# Minibinder design against the 3-isopropylmalate dehydratase small subunit

Target sequence: MNFKGNVWKFGDDVSTDAIIPGKYKFDTLDMDKLARHTMEGIDPNFYDKIEEGDLIVSGKNFGCGSSREQAPLVIKHSGISCVLAEGFSRIFYRNSINVGLPILEVPGISDKVEEGDNLSVDIEEGKIVNLTKDEEYKAEPLPDSMLEVLLSGGLSNYIKKHGGFEWDTK

Starting binder: HREPFTEKELAEAAKQLIKKYPEIFKEFLKHYDVTEDEMDDSMNLWFLVFARYNYKNDEKMYNELKNDLYSYAEIARQ

Predicted complex (target, then binder):
Amino acid sequence: MNFKGNVWKFGDDVSTDAIIPGKYKFDTLDMDKLARHTMEGIDPNFYDKIEEGDLIVSGKNFGCGSSREQAPLVIKHSGISCVLAEGFSRIFYRNSINVGLPILEVPGISDKVEEGDNLSVDIEEGKIVNLTKDEEYKAEPLPDSMLEVLLSGGLSNYIKKHGGFEWDTK
Amino acid sequence: HREPFTEKELAEAAKQLIKKYPEIFKEFLKHYDVTEDEMDDSMNLWFLVFARYNYKNDEKMYNELKNDLYSYAEIARQ
């Protein structure tokens, strides 16, 4: 699972309300419409600026605040390929894997990467190449079980594949 | 029975598996740094992910867990 795109950079303590303001309803479950509001709490124009495959780079405690699965879900449906952060809130980290949003913890990335840098990311190897600066960074690897869930496209897909009658593939 | 079990049936079956294997459940809670009061349907499904991965190389325990899971899921289907 490899991604390449331009960096959109944010700071520390990006809350779930910053990612998707609580005023938006999910009653319709139309994720294409809700994804237009991704990062609206910090940058009202974020959705209009990004291109499919772009990345978010952030500091510590990304996804703090409420435990809403809608936050990683709108990021995924916006066209962002993955989120690289110095750290994630524990609940956001789990919810990202649940919904199949690729994430990696990358120590020191805020000091090494600038907005507009072009990155290549190998999720499975935890390898990040800054194509703009010709630098390489190492992420904290995802545990193997979480990586398999992510590569399945999320927890629901993983359980459908392995938790039914087919719980025998290794 | 050949019909695939639903997520809800498997989450319910996971609750029963947790009750039968409290030692595995304790290891699961430690592994994911989760408390019992944080358990929900999603975390019950994560218990199945953990159990599969932790015992994939222990054929006897893997088969016991799989057989119990399917037995509990069949009950939940009813």
């Amino acid at each position: 699972m490899n991604f390449k795109g331009n960096v959109w950079k944010f700071g520390d303590d990006v809350s779930t309300d910053a990612i998707i303001p609580g005023k938006y309803k999910f009653d319709t479950l139309d994720m294409d419409k809700l994804a237009r509001h991704t990062m609206e709490g910090i940058d009202p124009n974020f959705y209009d600026k990004i291109e499919e495959g772009d990345l978010i780079v952030s500091g510590k405690n990304f996804g703090c605040g409420s435990s809403r699965e809608q936050a990683p879900l709108v990021i995924k449906h916006s066209g962002i390929s993955c989120v690289l952060a110095e750290g994630f809130s524990r609940i956001f980290y789990r919810n990202s894997i649940n919904v199949g949003l690729p994430i990696l913890e990358v120590p020191g990335i805020s000091d090494k990467v600038e907005e507009g840098d072009n990155l290549s990311v190998d999720i499975e190897e935890g390898k990040i190449v800054n194509l703009t600066k010709d630098e390489e960074y190492k992420a904290e690897p995802l545990p193997d079980s979480m990586l398999e869930v992510l590569l399945s496209g999320g927890l629901s897909n993983y359980i459908k594949k392995h938790g039914g009658f087919e719980w025998d593939t290794k | 029975h050949r019909e695939p079990f639903t997520e809800k049936e498997l989450a319910e079956a996971a609750k029963q598996l947790i009750k039968k294997y409290p030692e595995i459940f304790k290891e699961f809670l430690k592994h994911y740094d989760v408390t019992e009061d944080e358990m929900d349907d999603s975390m019950n499904l994560w218990f199945l992910v953990f159990a599969r991965y932790n015992y994939k190389n222990d054929e006897k325990m893997y088969n016991e867990l799989k057989n119990d899971l399917y037995s509990y899921a069949e009950i939940a289907r009813q």

Every structure here is a computed model, and every binding outcome is a prediction rather than a measurement.

## Helix 3 and its flanking contacts

Q: How does a design with W to Y at position 46 and Y to F at position 53 fare against the starting binder?

A: It is predicted to fare worse. On binder helix 3, W46 originally rests against target I97, M146, V149 and L155 and hydrogen-bonds to N98, while Y53 hydrogen-bonds to target E148. The variant has no reliable pose. A smaller ring may fill the W46 site poorly, but the two substitutions cannot be separated here.

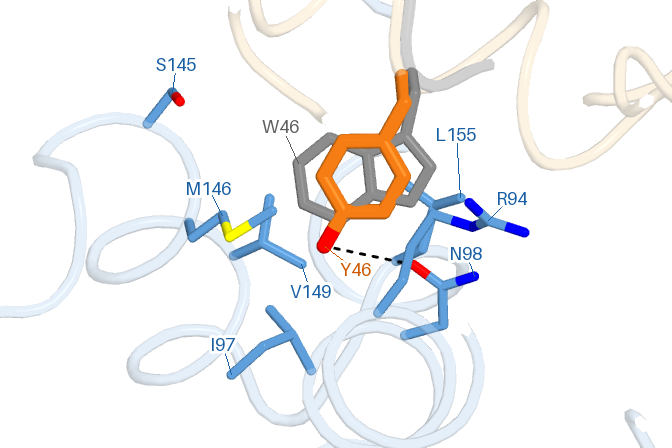
W to Y at position 46 near target I97, N98, M146 and L155, with the old side chain gray, the new one orange and target residues blue. Only one of the repeated predictions is pictured each time, with dashes for its possible hydrogen bonds; some don't hold up in repeat predictions, and the text doesn't count them.

Q: Do E to K at position 3, A to G at 51 and Y to K at 70 strengthen or weaken the complex?

A: They weaken it in the prediction. Binder E3, in a loop, only grazes target F165, and A51 grazes target W167. On helix 4, Y70 hydrogen-bonds to the target's G164 backbone. The new contacts are uncertain, though glycine could destabilize helix 3.

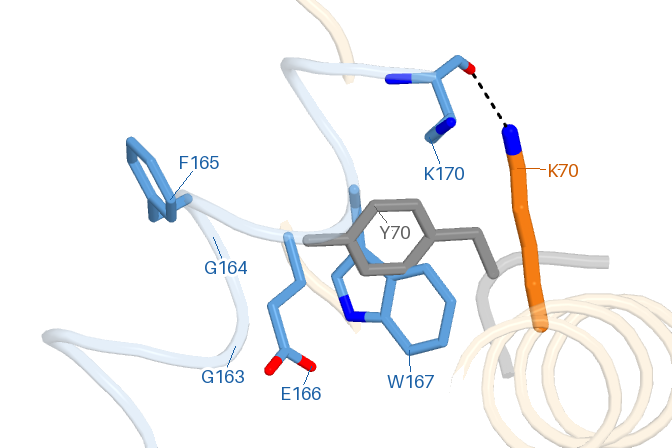
Y to K at position 70, near target G164 and F165.

Q: Do R to V at position 52 and K to D at 56 make the binder stick better?

A: No, predicted binding worsens. Binder R52 forms a salt bridge with target E148, hydrogen-bonds to Y158 and lies against H162 and W167; loop residue K56 only brushes target K170. No dependable pose emerges, but valine lacks the reach and charge to replace arginine.

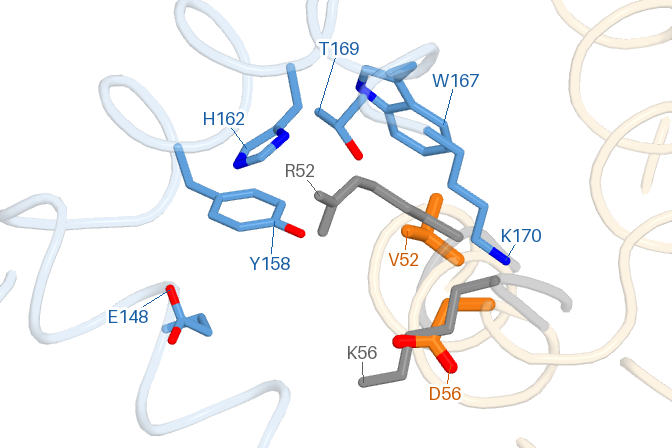
R to V at position 52 and K to D at 56, with target E148, Y158, W167 and K170.

Q: If I introduce E to Y at position 7, A to G at 51 and K to N at 56, does binding go down?

A: Yes, it is predicted to drop. E7, on binder helix 1, originally hydrogen-bonds to target S156, and the variant cannot be placed reliably. Glycine at 51 recurs in a weaker design, which raises suspicion without isolating it.

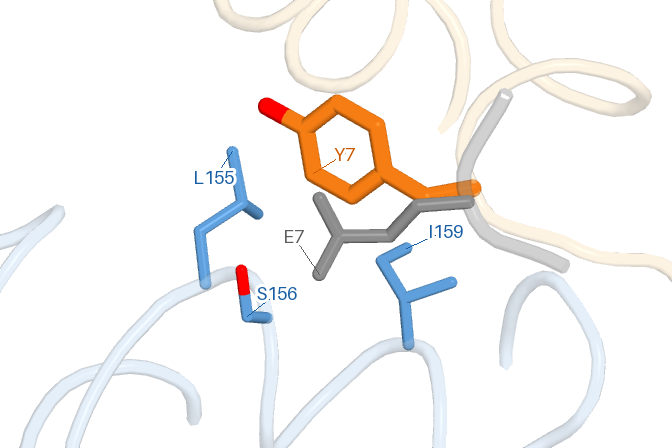
E to Y at position 7, near target L155, S156 and I159.

Q: Do Y to F at position 32, Y to F at 53 and Y to R at 62 impair binding?

A: No, they improve predicted binding, and this becomes the running best. On helix 2, F32 gives up a hydrogen bond to target S145 but stays against M146. F53 loses its bond to target E148, keeps its packing and adds Y158. On helix 4, R62 still meets target W167, without tyrosine's backbone hydrogen bond or K170 contact. Packing appears to matter more here than the hydroxyls.

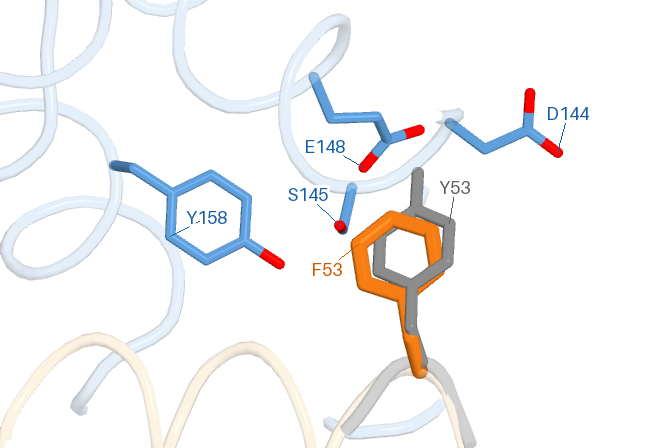
Y to F at position 53, beside target D144, S145, E148 and Y158.

## Helices 1 and 3

Q: In which direction do L to T at position 10, S to L at 42 and K to V at 56 push binding?

A: Sharply downward, by prediction. In the running best, L10 touches target G163, S42 hydrogen-bonds to target N98, and K56 has no stable partner. Threonine may suit helix 1 poorly, and leucine may crowd position 42 on helix 3, but no trustworthy pose confirms either idea.

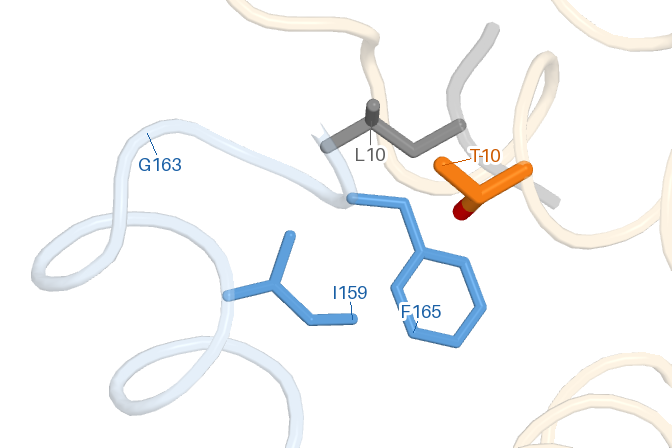
L to T at position 10, near target I159, G163 and F165.

Q: How does a design with E to K at position 7, V to T at 49 and F to A at 53 compare with the running best?

A: It is predicted to fare far worse, and its placement is unresolved. Binder V49 normally sits against target V149 and Y158. Adding a hydroxyl there while removing the neighboring F53 ring probably undermines helix 3's nonpolar face. The bond from E7 to target S156 is also at risk.

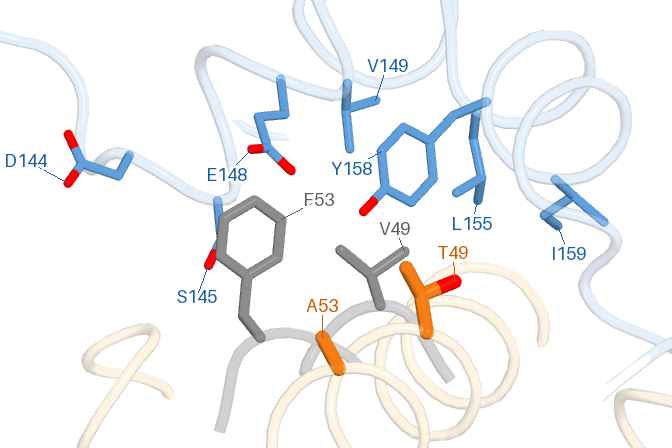
V to T at position 49 and F to A at 53, with target E148, V149 and Y158.

Q: Do L to Y at position 10 and A to L at 51 strengthen or weaken the complex?

A: They strengthen the modeled complex, and both carry forward. Y10 keeps the contact with target G163, adds I159 and hydrogen-bonds to the G164 backbone. L51 reaches target F165. Together, the larger side chains seem to outweigh a lost salt bridge between binder E38 and target R90.

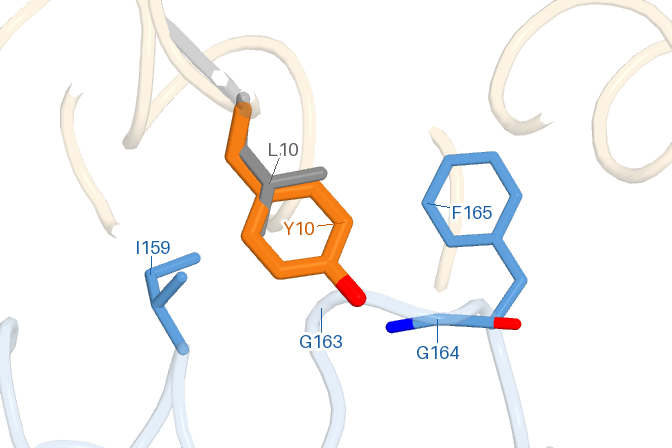
L to Y at position 10, beside target I159, G163 and G164.

## The loops and neighboring helices

Q: Do H to N at position 1, R to K at 2 and K to E at 60 make the binder stick better?

A: No, predicted binding stays roughly level, so the running best stands. These positions, in the opening loop and helix 4, make no lasting target contact before or after. Binder R52 gains contact with target F165, to no evident benefit.

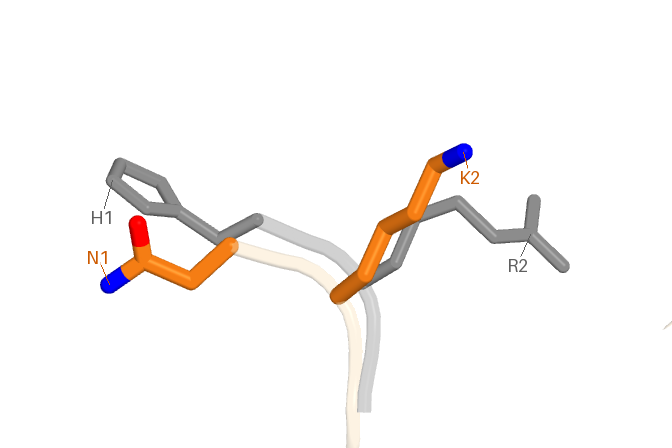
R to K at position 2 and H to N at 1, with no target residue close enough to draw.

Q: If I introduce V to Y at position 34, F to Y at 53 and L to M at 69, does binding go down?

A: Yes, computed binding drops. Y53 loses packing against target E148 and Y158, and M69 on helix 4 trades target F165 for a faint touch on G163. Loop residue Y34 gains packing on target R90 and R94, which also form salt bridges with binder E38 and D40, respectively. Those gains apparently cannot offset the losses.

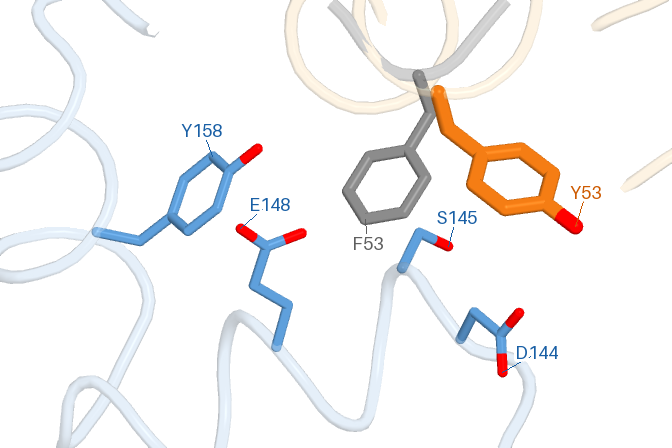
F to Y at position 53, with target D144, S145, E148 and Y158.

Q: Do E to N at position 38, V to T at 49 and Y to L at 55 impair binding?

A: Yes, predicted binding is severely impaired, with no credible pose. Beforehand, loop residue E38 only skims target R90, and Y55 on helix 3 has no steady partner. That leaves polar threonine at the nonpolar V49 site as a plausible, unproven cause.

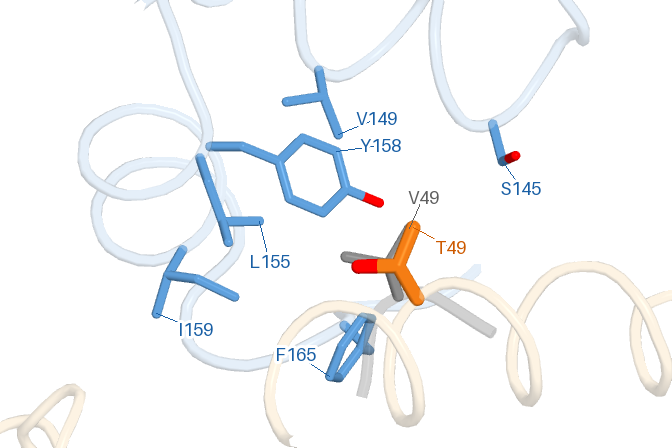
V to T at position 49, near target V149, L155 and Y158.

Q: Which way do E to Y at position 7, V to G at 34 and L to V at 65 push binding?

A: Downward, in the prediction. Y7 touches target S156 without glutamate's hydrogen bond, and position 65 on helix 4 shifts from target F165 to W167. G34, like valine, hardly meets target R90. Binder R52 also loses a hydrogen bond to target H162, so several small losses may add up.

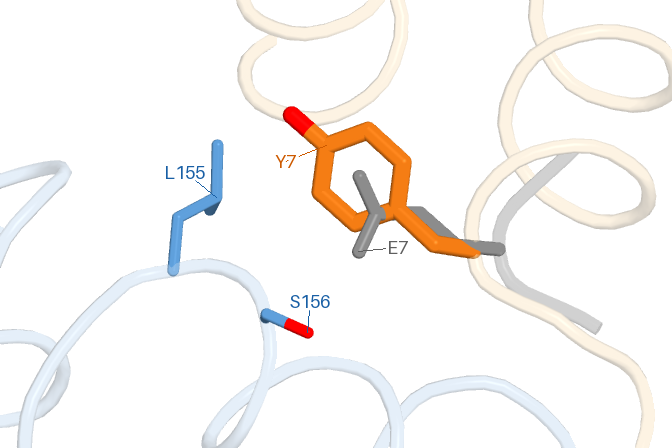
E to Y at position 7, beside target L155 and S156.

## The hydrophobic center and its rim

Q: How does a design with F to H at position 32, L to F at 45 and L to N at 69 fare?

A: It is predicted to fare far worse than the running best. H32 scarcely reaches target M146, N69 leaves target F165, and binder Y70 loses hold of target G164. On helix 3, F45 keeps leucine's partners, target L155 and I159. The contacts point toward the polar replacements, though phenylalanine's bulk could contribute.

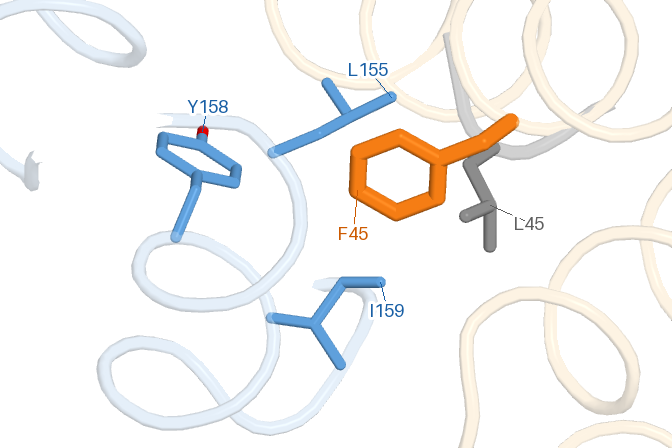
L to F at position 45, with target L155, Y158 and I159.

Q: Do D to W at position 33, S to Y at 42 and V to L at 49 strengthen or weaken the complex?

A: They greatly weaken it in the prediction. Previously, loop residue D33 bonds through its backbone to target R90, S42 skims target N98 and L155, and V49 fits against target V149 and Y158. Each replacement is larger, suggesting crowding, but the new arrangement is unknown.

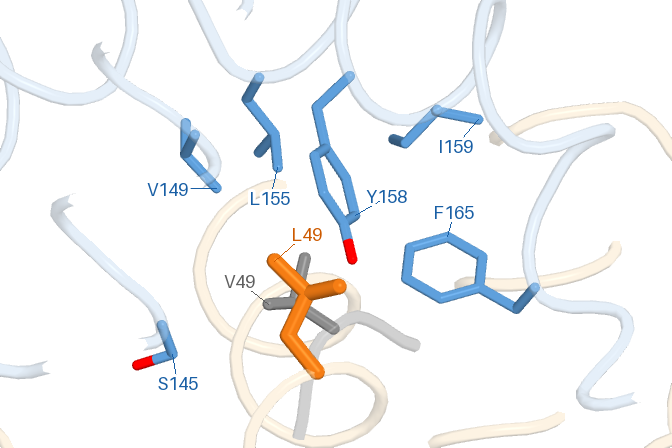
V to L at position 49, near target V149, L155 and Y158.

Q: Do N to E at position 57, D to N at 58 and Y to R at 70 make the binder stick better?

A: Yes, predicted binding improves, making this the running best. Loop positions 57 and 58 remain out of steady contact, and R70 gives up tyrosine's hold on target G164. Binder R52 gains target F165, but that also occurs in an earlier, neutral design. The contacts do not explain this gain.

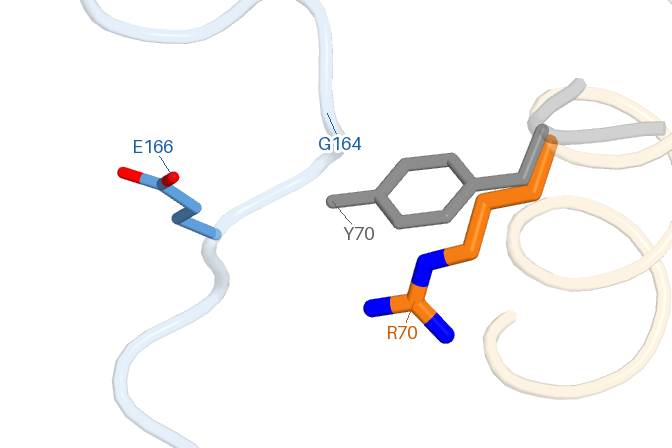
Y to R at position 70, near target G164 and E166.

Q: If I introduce H to K at position 31 and N to T at 44, does binding go down?

A: No, it is expected to hold steady, and neither substitution is kept. These positions on helices 2 and 3 have no persistent target partner in either version.

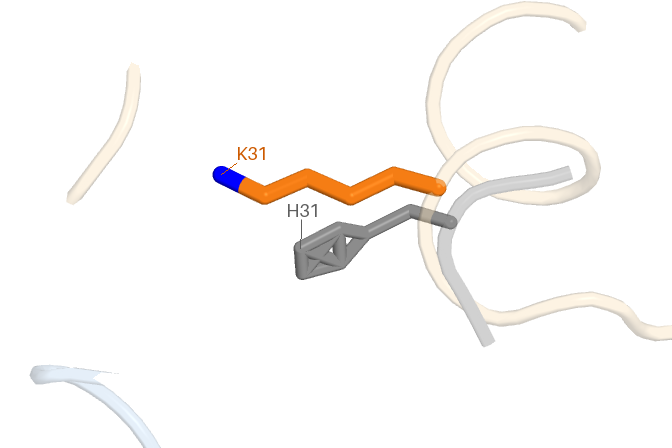
H to K at position 31, with no target residue close enough to draw.

Q: Do M to Q at position 43, W to Y at 46 and R to T at 62 impair binding?

A: Yes, modeled binding suffers greatly. Y46 keeps the hydrogen bond to target N98 but loses I97 and M146, while T62 still touches target W167. New hydrogen bonds, from Q43 on helix 3 to target R94 and from binder K66 to the target's F165 backbone, do not rescue it. Losing tryptophan's broad surface is the likeliest cost.

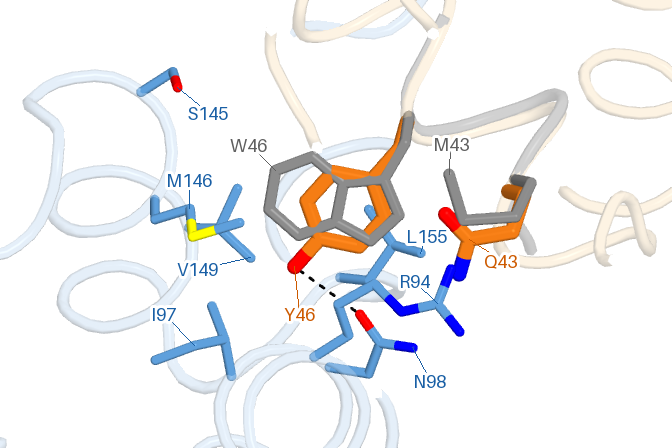
W to Y at position 46 and M to Q at 43, with target R94, I97, N98 and M146.

Q: In which direction do E to D at position 7, R to Y at 52 and K to N at 66 push binding?

A: Steeply downward, by prediction. D7 preserves the bond to target S156. Y52 lies against target Y158, H162 and W167 but lacks arginine's hydrogen bonds and salt bridge to E148, probably a major loss. On helix 4, N66 bonds to target W167 but leaves F165, and binder Y10 loses its bond to target G164.

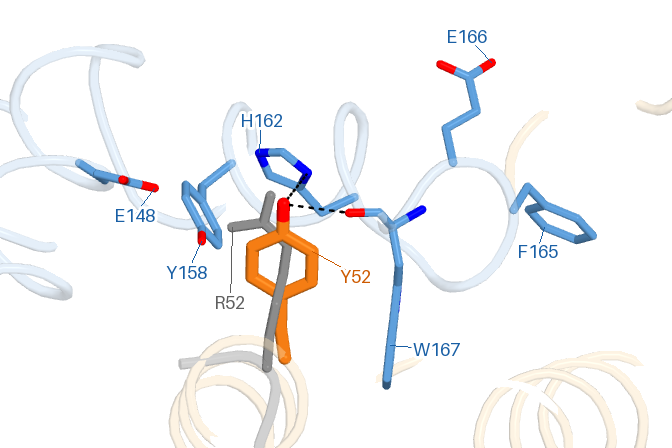
R to Y at position 52, among target E148, Y158, H162 and W167.

## The whole interface

The overall best design carries Y10, F32, L51, F53, E57, N58, R62 and R70. It is predicted to bind far better than the start, and its interface is modeled with confidence.

Final binder: HREPFTEKEYAEAAKQLIKKYPEIFKEFLKHFDVTEDEMDDSMNLWFLVFLRFNYKENEKMRNELKNDLRSYAEIARQ

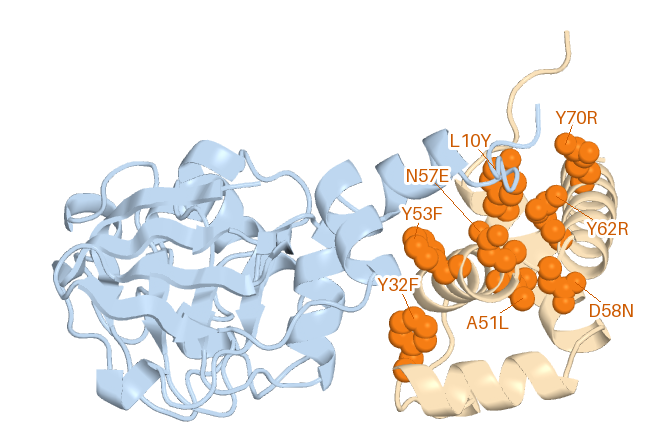
The final complex, with the target pale blue, the binder pale orange and side chains that differ from the start as orange spheres.

Because the substitutions come in groups, preferences at single positions are inferences. The predictions favor a closely fitted helix 3, with broad W46 across target I97, M146, V149 and L155, compact nonpolar V49 against target V149 and Y158, and F53 alongside. Binder R52 supplies the positive charge and hydrogen-bond donors for target E148, Y158 and H162.

Around that center, they favor F32 against target M146, L45 against target L155 and I159, and L51 and L69 against target F165. On helix 1, they favor E7 bonding to target S156 and Y10 reaching the target's G164 backbone.

The predictions argue against shrinking binder W46, replacing R52, putting glycine at 51, adding bulk at 42 or 49, and placing polar side chains at 32, 49 or 69. Extra hydrogen bonds or salt bridges at the rim do not appear to repay lost packing at the center.